# Editing a minibinder against a Serratia toxin

The target is a type II toxin-antitoxin system death-on-curing family toxin from Serratia.

Target sequence: MIFLTAEDIAEFNAEIVPHGRQDGSKVEAVANRVLNAYHYENVTDVYRLAALYLIAISHGHIFLDGNKRTAFQSMALFLGINGIALREDAELG

Starting binder: MTIAEMLDIDAIGEREGLTDRHLDRFIEVFAEYFVAVAEREGDPNEIVRQAYEKTLAQVLPEAAAEN

Co-folded model of the target and the binder:
Amino acid sequence: MIFLTAEDIAEFNAEIVPHGRQDGSKVEAVANRVLNAYHYENVTDVYRLAALYLIAISHGHIFLDGNKRTAFQSMALFLGINGIALREDAELG
Amino acid sequence: MTIAEMLDIDAIGEREGLTDRHLDRFIEVFAEYFVAVAEREGDPNEIVRQAYEKTLAQVLPEAAAEN
Repeated sequence: MIFLTAEDIAEFNAEIVPHGRQDGSKVEAVANRVLNAYHYENVTDVYRLAALYLIAISHGHIFLDGNKRTAFQSMALFLGINGIALREDAELG
Repeated sequence: MTIAEMLDIDAIGEREGLTDRHLDRFIEVFAEYFVAVAEREGDPNEIVRQAYEKTLAQVLPEAAAEN
């Protein structure tokens, strides 16, 4: 399972809102929240983890602007890098 | 279409004819459907496709009504 770093998430927001402000500790908290769900809460489904990125980023007020788009792109990247790995033994779409 | 291509937000706007305001709405609605479907076991591609299609069915009429 490949997880996004706080740096990955912050880069998406910076691309969407070039002058946006970021709270680095809140971004780290989201990255850690997903890791904790995986390691300690037995959330191992890639789609549940992707949904956690989407919800935690979009509702967490992490950035002044672009939270929804940052959340969506983070979720999409997570699915893409882990969805391909999970489908390696299945039909390629 | 891959999951990455399907969920590219700028491509969605071009493909579905949605503006920036309606793309934000798309994300809100998508989040609700995706969370509901992702709590169930199922085919990964079907989960994403269902959330996407349900979102369009709601957002497209909303966007048209504002014109």

All structures and binding changes here are computed predictions, not laboratory measurements.

## Round 1: E32R

The starting binder is the first template, the design to beat. Its E32, in helix 3, has no lasting target contact. Is E32R likely to hurt the interaction?

Result: No, predicted binding stays about the same, and the template stands. Arginine finds no partner either, which probably explains why reversing the charge matters little.

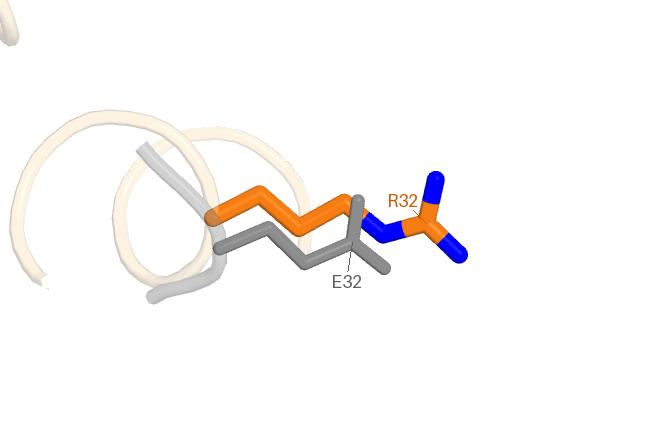
E32R, with no target residue near enough to draw; close-ups show old side chains gray, new ones orange and target residues blue. Dashes in these pictures mark polar contacts in a single prediction; a bond that most other predictions lack is treated as absent in the text.

## Round 2: H22Q

Binder H22, also in helix 3, does not engage the target. Would H22Q be expected to raise or lower binding?

Result: Neither, most likely, so H22 stays. Glutamine also lies outside the interface.

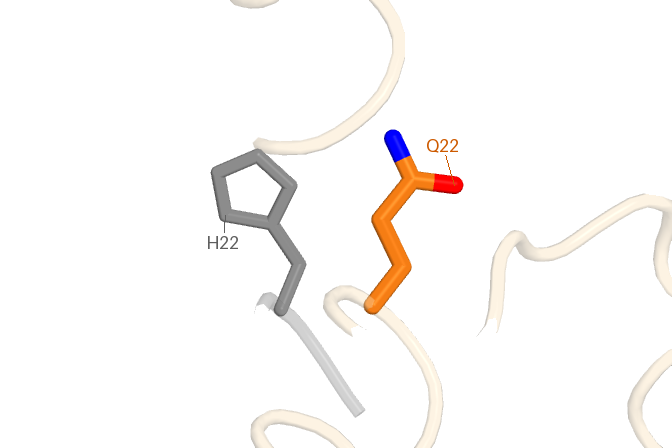
H22Q, with no target residue in range.

## Round 3: V35I

Binder V35, in helix 3, rests against target I55. Is V35I predicted to be deleterious?

Result: No, it looks neutral and is not kept. Isoleucine meets the same I55, and its extra carbon apparently adds little.

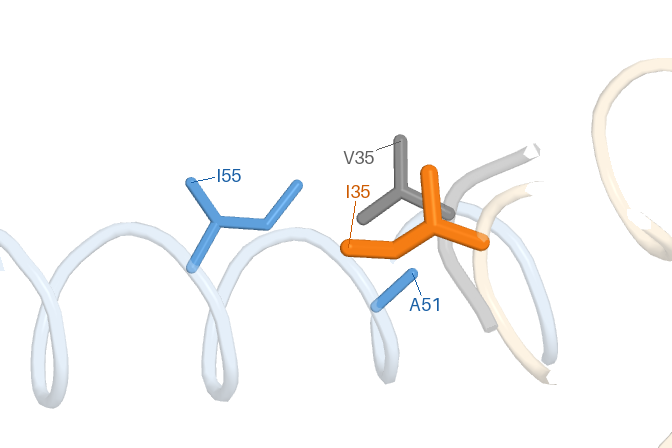
V35I beside target A51 and I55.

## Round 4: A4E + F34L

Binder A4, in helix 1, makes no regular contact, while F34, in helix 3, lies against target Y47, A50, A51 and M75. How does A4E + F34L change predicted affinity?

Result: It raises it greatly, and this design becomes the template. E4 has no steady partner, L34 keeps only Y47, and the binder shifts. Binder T2 now meets target A90, and binder I9 reaches target K68 and R69. Binder I3, L7 and I12 part from target L79, A76 and F72, respectively. The smaller leucine may let the binder settle more favorably, but neither swap is tested alone.

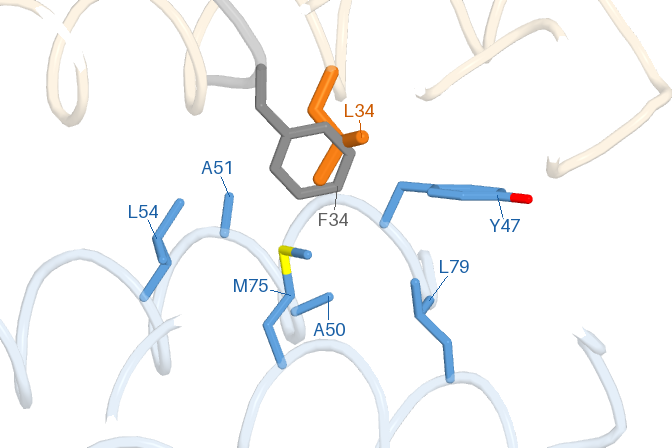
F34L among target Y47, A50, A51, L54, M75 and L79.

## Round 5: E28G + A38N

In helix 3, binder E28 touches and hydrogen-bonds to target H59, and binder A38 sits against target Y47. What does E28G + A38N do to recognition of the target?

Result: Predicted recognition suffers, and the pair is dropped. G28 only grazes target I55 and H59, N38 still meets Y47, and binder I27 loses H59. Glycine removes a hydrogen bond and may loosen the helix, though asparagine could share the blame.

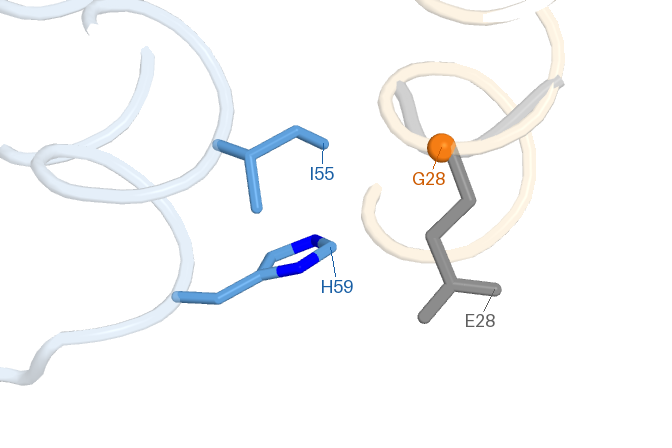
E28G near target I55 and H59.

## Round 6: M1Y + E4Q

Binder M1, at the chain's tip, brushes target G93, and E4 has no lasting contact. Is M1Y + E4Q likely to hurt the interaction?

Result: Yes, it likely does, so the template stands. Neither new residue engages the target. Binder N45 gains target L86, but binder T2, I3 and L7 lose target A90, R87 and M75, respectively. The start of the binder seems to sit less well, though which swap is responsible is unclear.

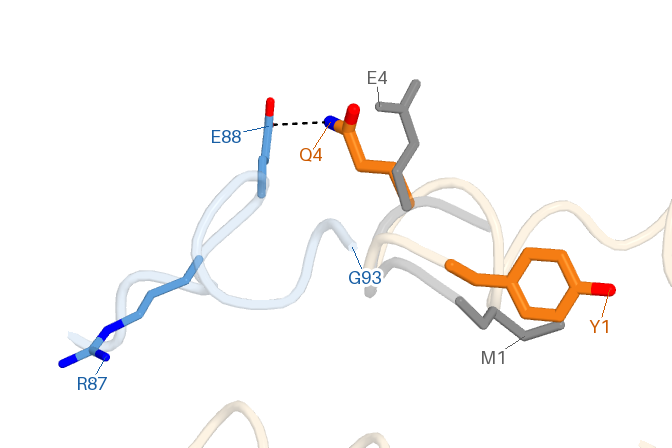
M1Y + E4Q near target R87, E88 and G93.

## Round 7: L7Y + I9L

Binder L7, in helix 1, touches target F72 and M75. Binder I9, in helix 2, touches target K68, R69 and F72. Would L7Y + I9L be expected to raise or lower binding?

Result: Lower it sharply, most likely, and both are discarded. Y7 adds target A76, while L9 loses K68. Binder T2 leaves target A90, and salt bridges break from binder D20 to target K68 and binder E39 to target R48. Changed bulk and branching around F72 may nudge the binder out of place.

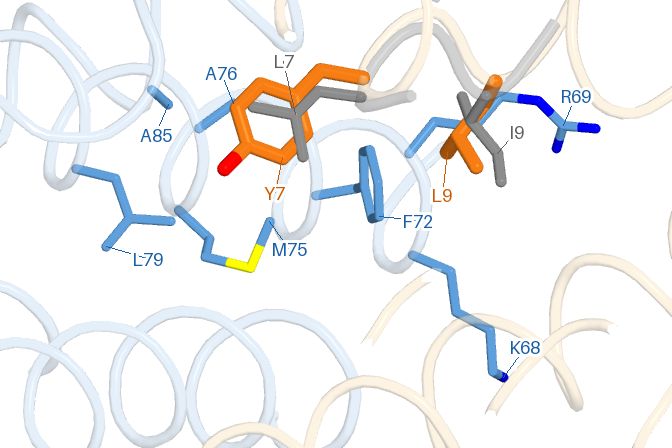
L7Y + I9L near target K68, R69, F72, M75 and A76, with the old binder laid onto the new pose.

## Round 8: D10N

Binder D10, in helix 2, lies against target R69 and forms a salt bridge with it. Is D10N predicted to be deleterious?

Result: Yes, and D10 stays. Asparagine still touches R69 but makes no salt bridge, and binder T2 loses target A90. Because the two side chains are similar in shape, the missing charge is the likely cause.

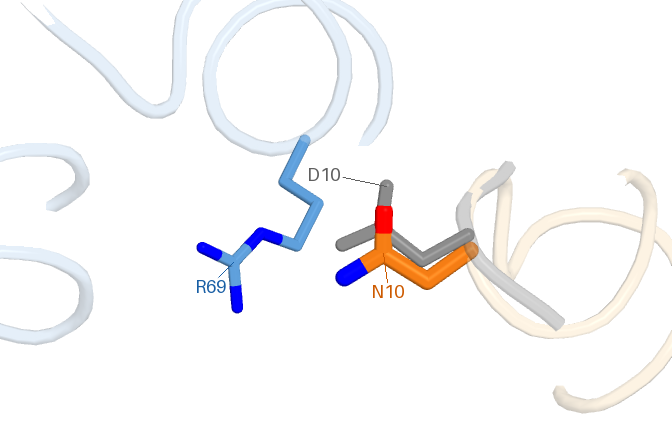
D10N beside target R69.

## Round 9: L23V + A38Q

In helix 3, binder L23 leans on target K68, and binder A38 on target Y47. How does L23V + A38Q change predicted affinity?

Result: It lowers it, so neither is kept. Both new residues retain those partners, yet binder D20 loses its salt bridge to K68, and binder I3 and L7 lose target R87 and M75, respectively. Valine may support the helix less well, or glutamine may crowd Y47. Both larger, polar replacements for A38 fare worse, but always alongside another swap.

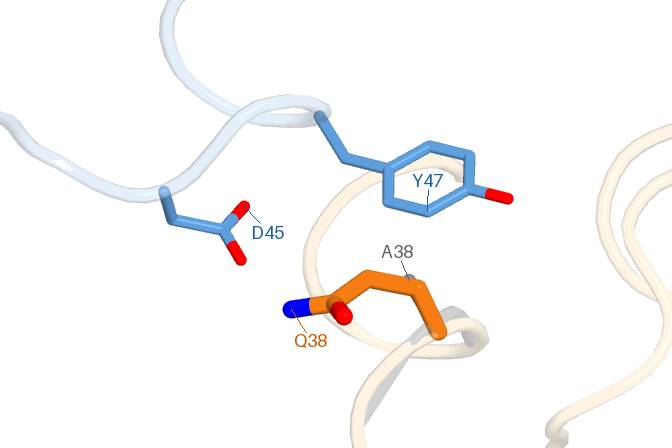
A38Q near target D45 and Y47.

## Round 10: D24N + E28Q

In helix 3, binder D24 touches target H59 and forms a salt bridge with target K68, while binder E28 hydrogen-bonds to H59. What does D24N + E28Q do to recognition?

Result: Predicted recognition is essentially the same, and the template stands. N24 hydrogen-bonds to K68 and to the backbone of H59, Q28 only skims target I55 and H59, and binder A31 gains target A51. The new contacts may offset those lost, suggesting that neither charge is essential.

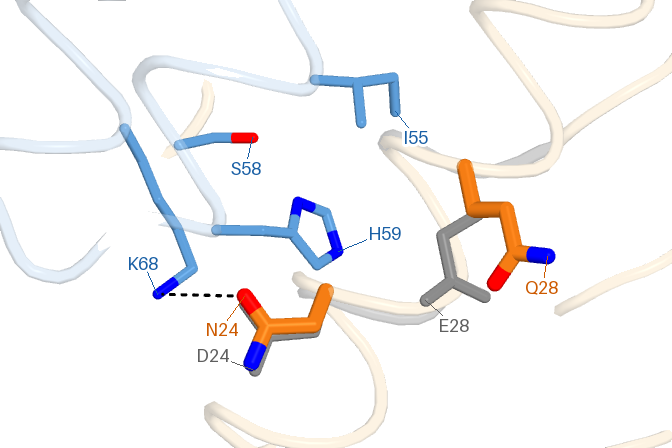
D24N + E28Q near target I55, S58, H59 and K68.

## Round 11: D10N + I27E

Binder D10 pairs with target R69. Binder I27, in helix 3, nestles among target L54, S58, H59, K68 and F72. Is D10N + I27E likely to hurt the interaction?

Result: Yes, the predicted loss is large, and the pair is dropped. N10 again lacks the salt bridge. E27 hydrogen-bonds to S58 and keeps K68 and F72, but loses L54 and H59. Binder D20's salt bridge to K68 also goes, as do D24's contact and E28's hydrogen bond with target H59. D10N alone costs less, so I27E appears to add harm, probably by putting a charge into a partly greasy site.

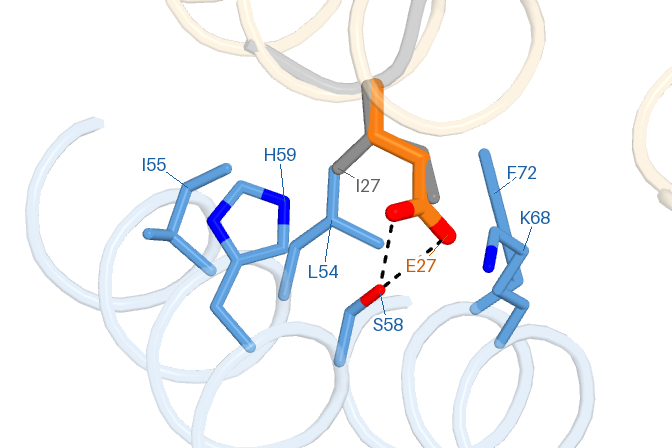
I27E among target L54, I55, S58, H59, K68 and F72.

## Round 12: D24S + I47N

Binder D24 engages target H59 and K68, and binder I47, in helix 4, rests on target Y47. Would D24S + I47N be expected to raise or lower binding?

Result: Lower it, most likely, so the template stands. S24 hardly reaches its partners, and N47 trades nonpolar packing for a hydrogen bond to Y47. Binder I3, L7 and E39 lose their links to target R87, M75 and R48, respectively. Serine may be too short to compensate as asparagine does in round 10, but I47N could equally be responsible.

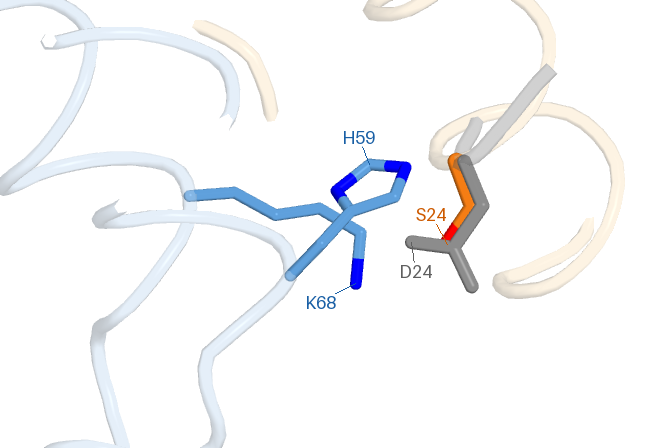
D24S near target H59 and K68.

## Round 13: F26Y

Binder F26, in helix 3, makes only glancing contact with target F72. Is F26Y predicted to be deleterious?

Result: No, it is advantageous in the model, and this design becomes the template. Tyrosine adds a hydroxyl but touches F72 just as lightly, so the contacts do not explain the gain.

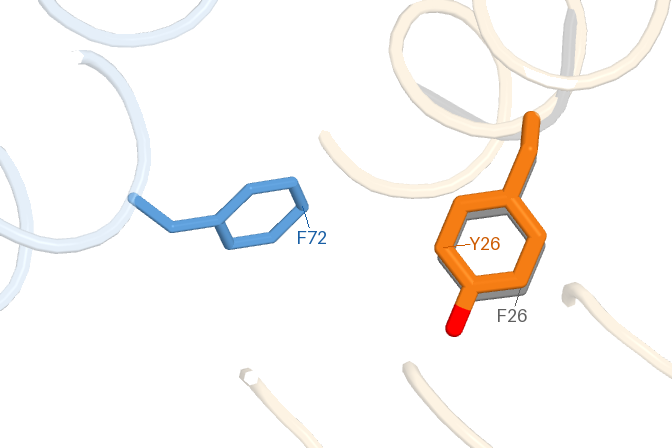
F26Y beside target F72.

## Round 14: A11G + E32R

Neither binder A11, in helix 2, nor E32, in helix 3, holds on to the target. How does A11G + E32R change predicted affinity?

Result: It leaves it about unchanged, and the pair is not kept. Both positions stay clear of the target, which probably explains their tolerance.

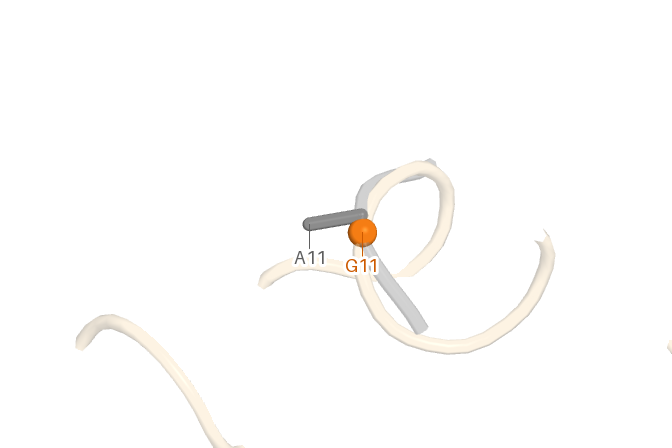
A11G, with no target residue nearby.

## Round 15: I3F

Binder I3, in helix 1, lies along target loop residues L86, R87 and E88. What does I3F do to recognition?

Result: Predicted recognition suffers, so I3 stays. Phenylalanine keeps L86 and R87 and reaches target L92, but loses E88. Binder E4, which in this template touches E88 and shares a backbone hydrogen bond with it, loses both links. The ring may pry the two backbones apart.

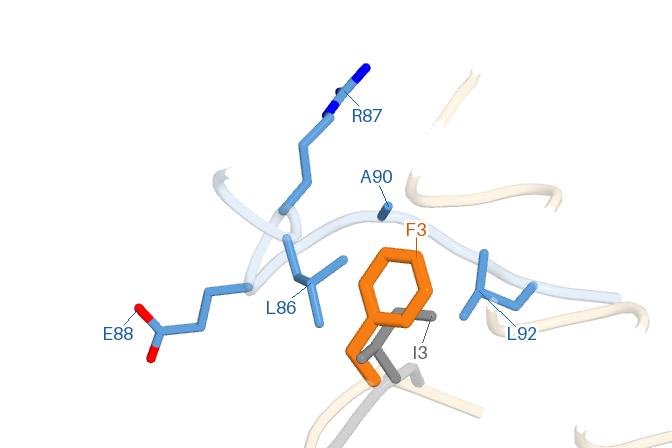
I3F beside target L86, R87, E88, A90 and L92.

## Round 16: K54L

Binder K54, in helix 4, has no stable target contact. Is K54L likely to hurt the interaction?

Result: No, binding probably stays the same, and the template stands. Leucine likewise finds nothing on the target to grip.

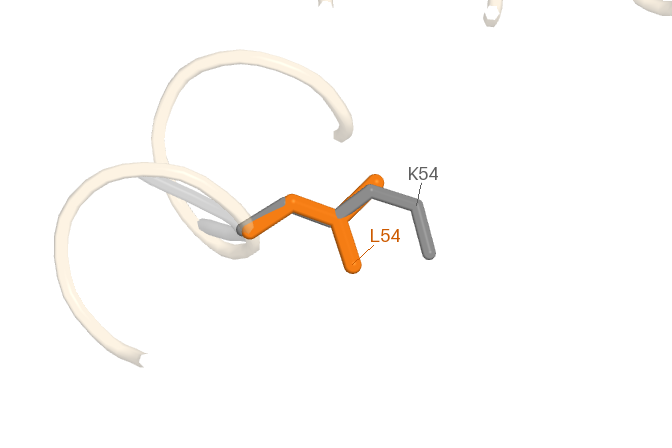
K54L, with no target residue close enough to show.

## The final design

The best design carries A4E + F34L from round 4 and F26Y from round 13. Its interface is confidently modelled, and its predicted binding is far better than the starting binder's.

Final binder: MTIEEMLDIDAIGEREGLTDRHLDRYIEVFAEYLVAVAEREGDPNEIVRQAYEKTLAQVLPEAAAEN

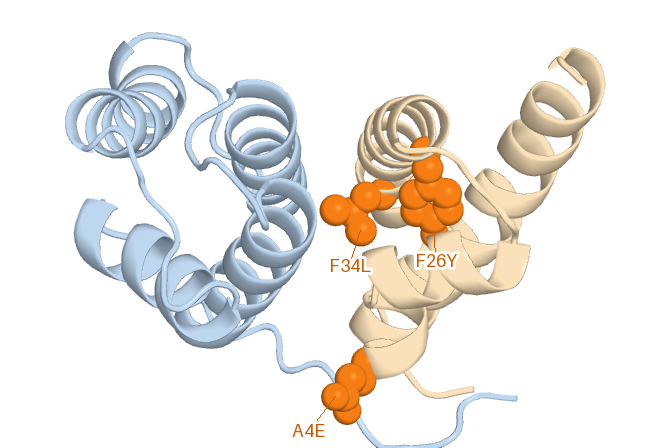
The final complex, target pale blue and binder pale orange, with side chains that differ from the start as orange spheres.

## What this target wants

The predictions favor a nonpolar core, with binder L7, I9, I27 and F30 gathered around target F72 and reaching L54 and M75. Binder L34, A38 and I47 cover target Y47. Leucine at binder position 34 arrives with E4 in the largest gain, and tyrosine is preferred to phenylalanine at 26.

Around this core, acidic binder residues meet basic target ones: D10 with R69, D20 and D24 with K68, and E39 with R48. The evidence for needing a charge is clearest at 10, whereas amides at 24 and 28 together are tolerated. Binder T2, I3 and E4, along with N45, V48 and R49, hold the target loop from L86 to L92.

The predictions argue against phenylalanine at binder position 3, losing the acid at 10 and placing one at 27. From paired swaps only, they also caution against reshaping 7 and 9, glycine at 28, larger polar residues at 38, and serine at 24 with asparagine at 47. The swaps tried at 11, 22, 32, 35 and 54 make little predicted difference.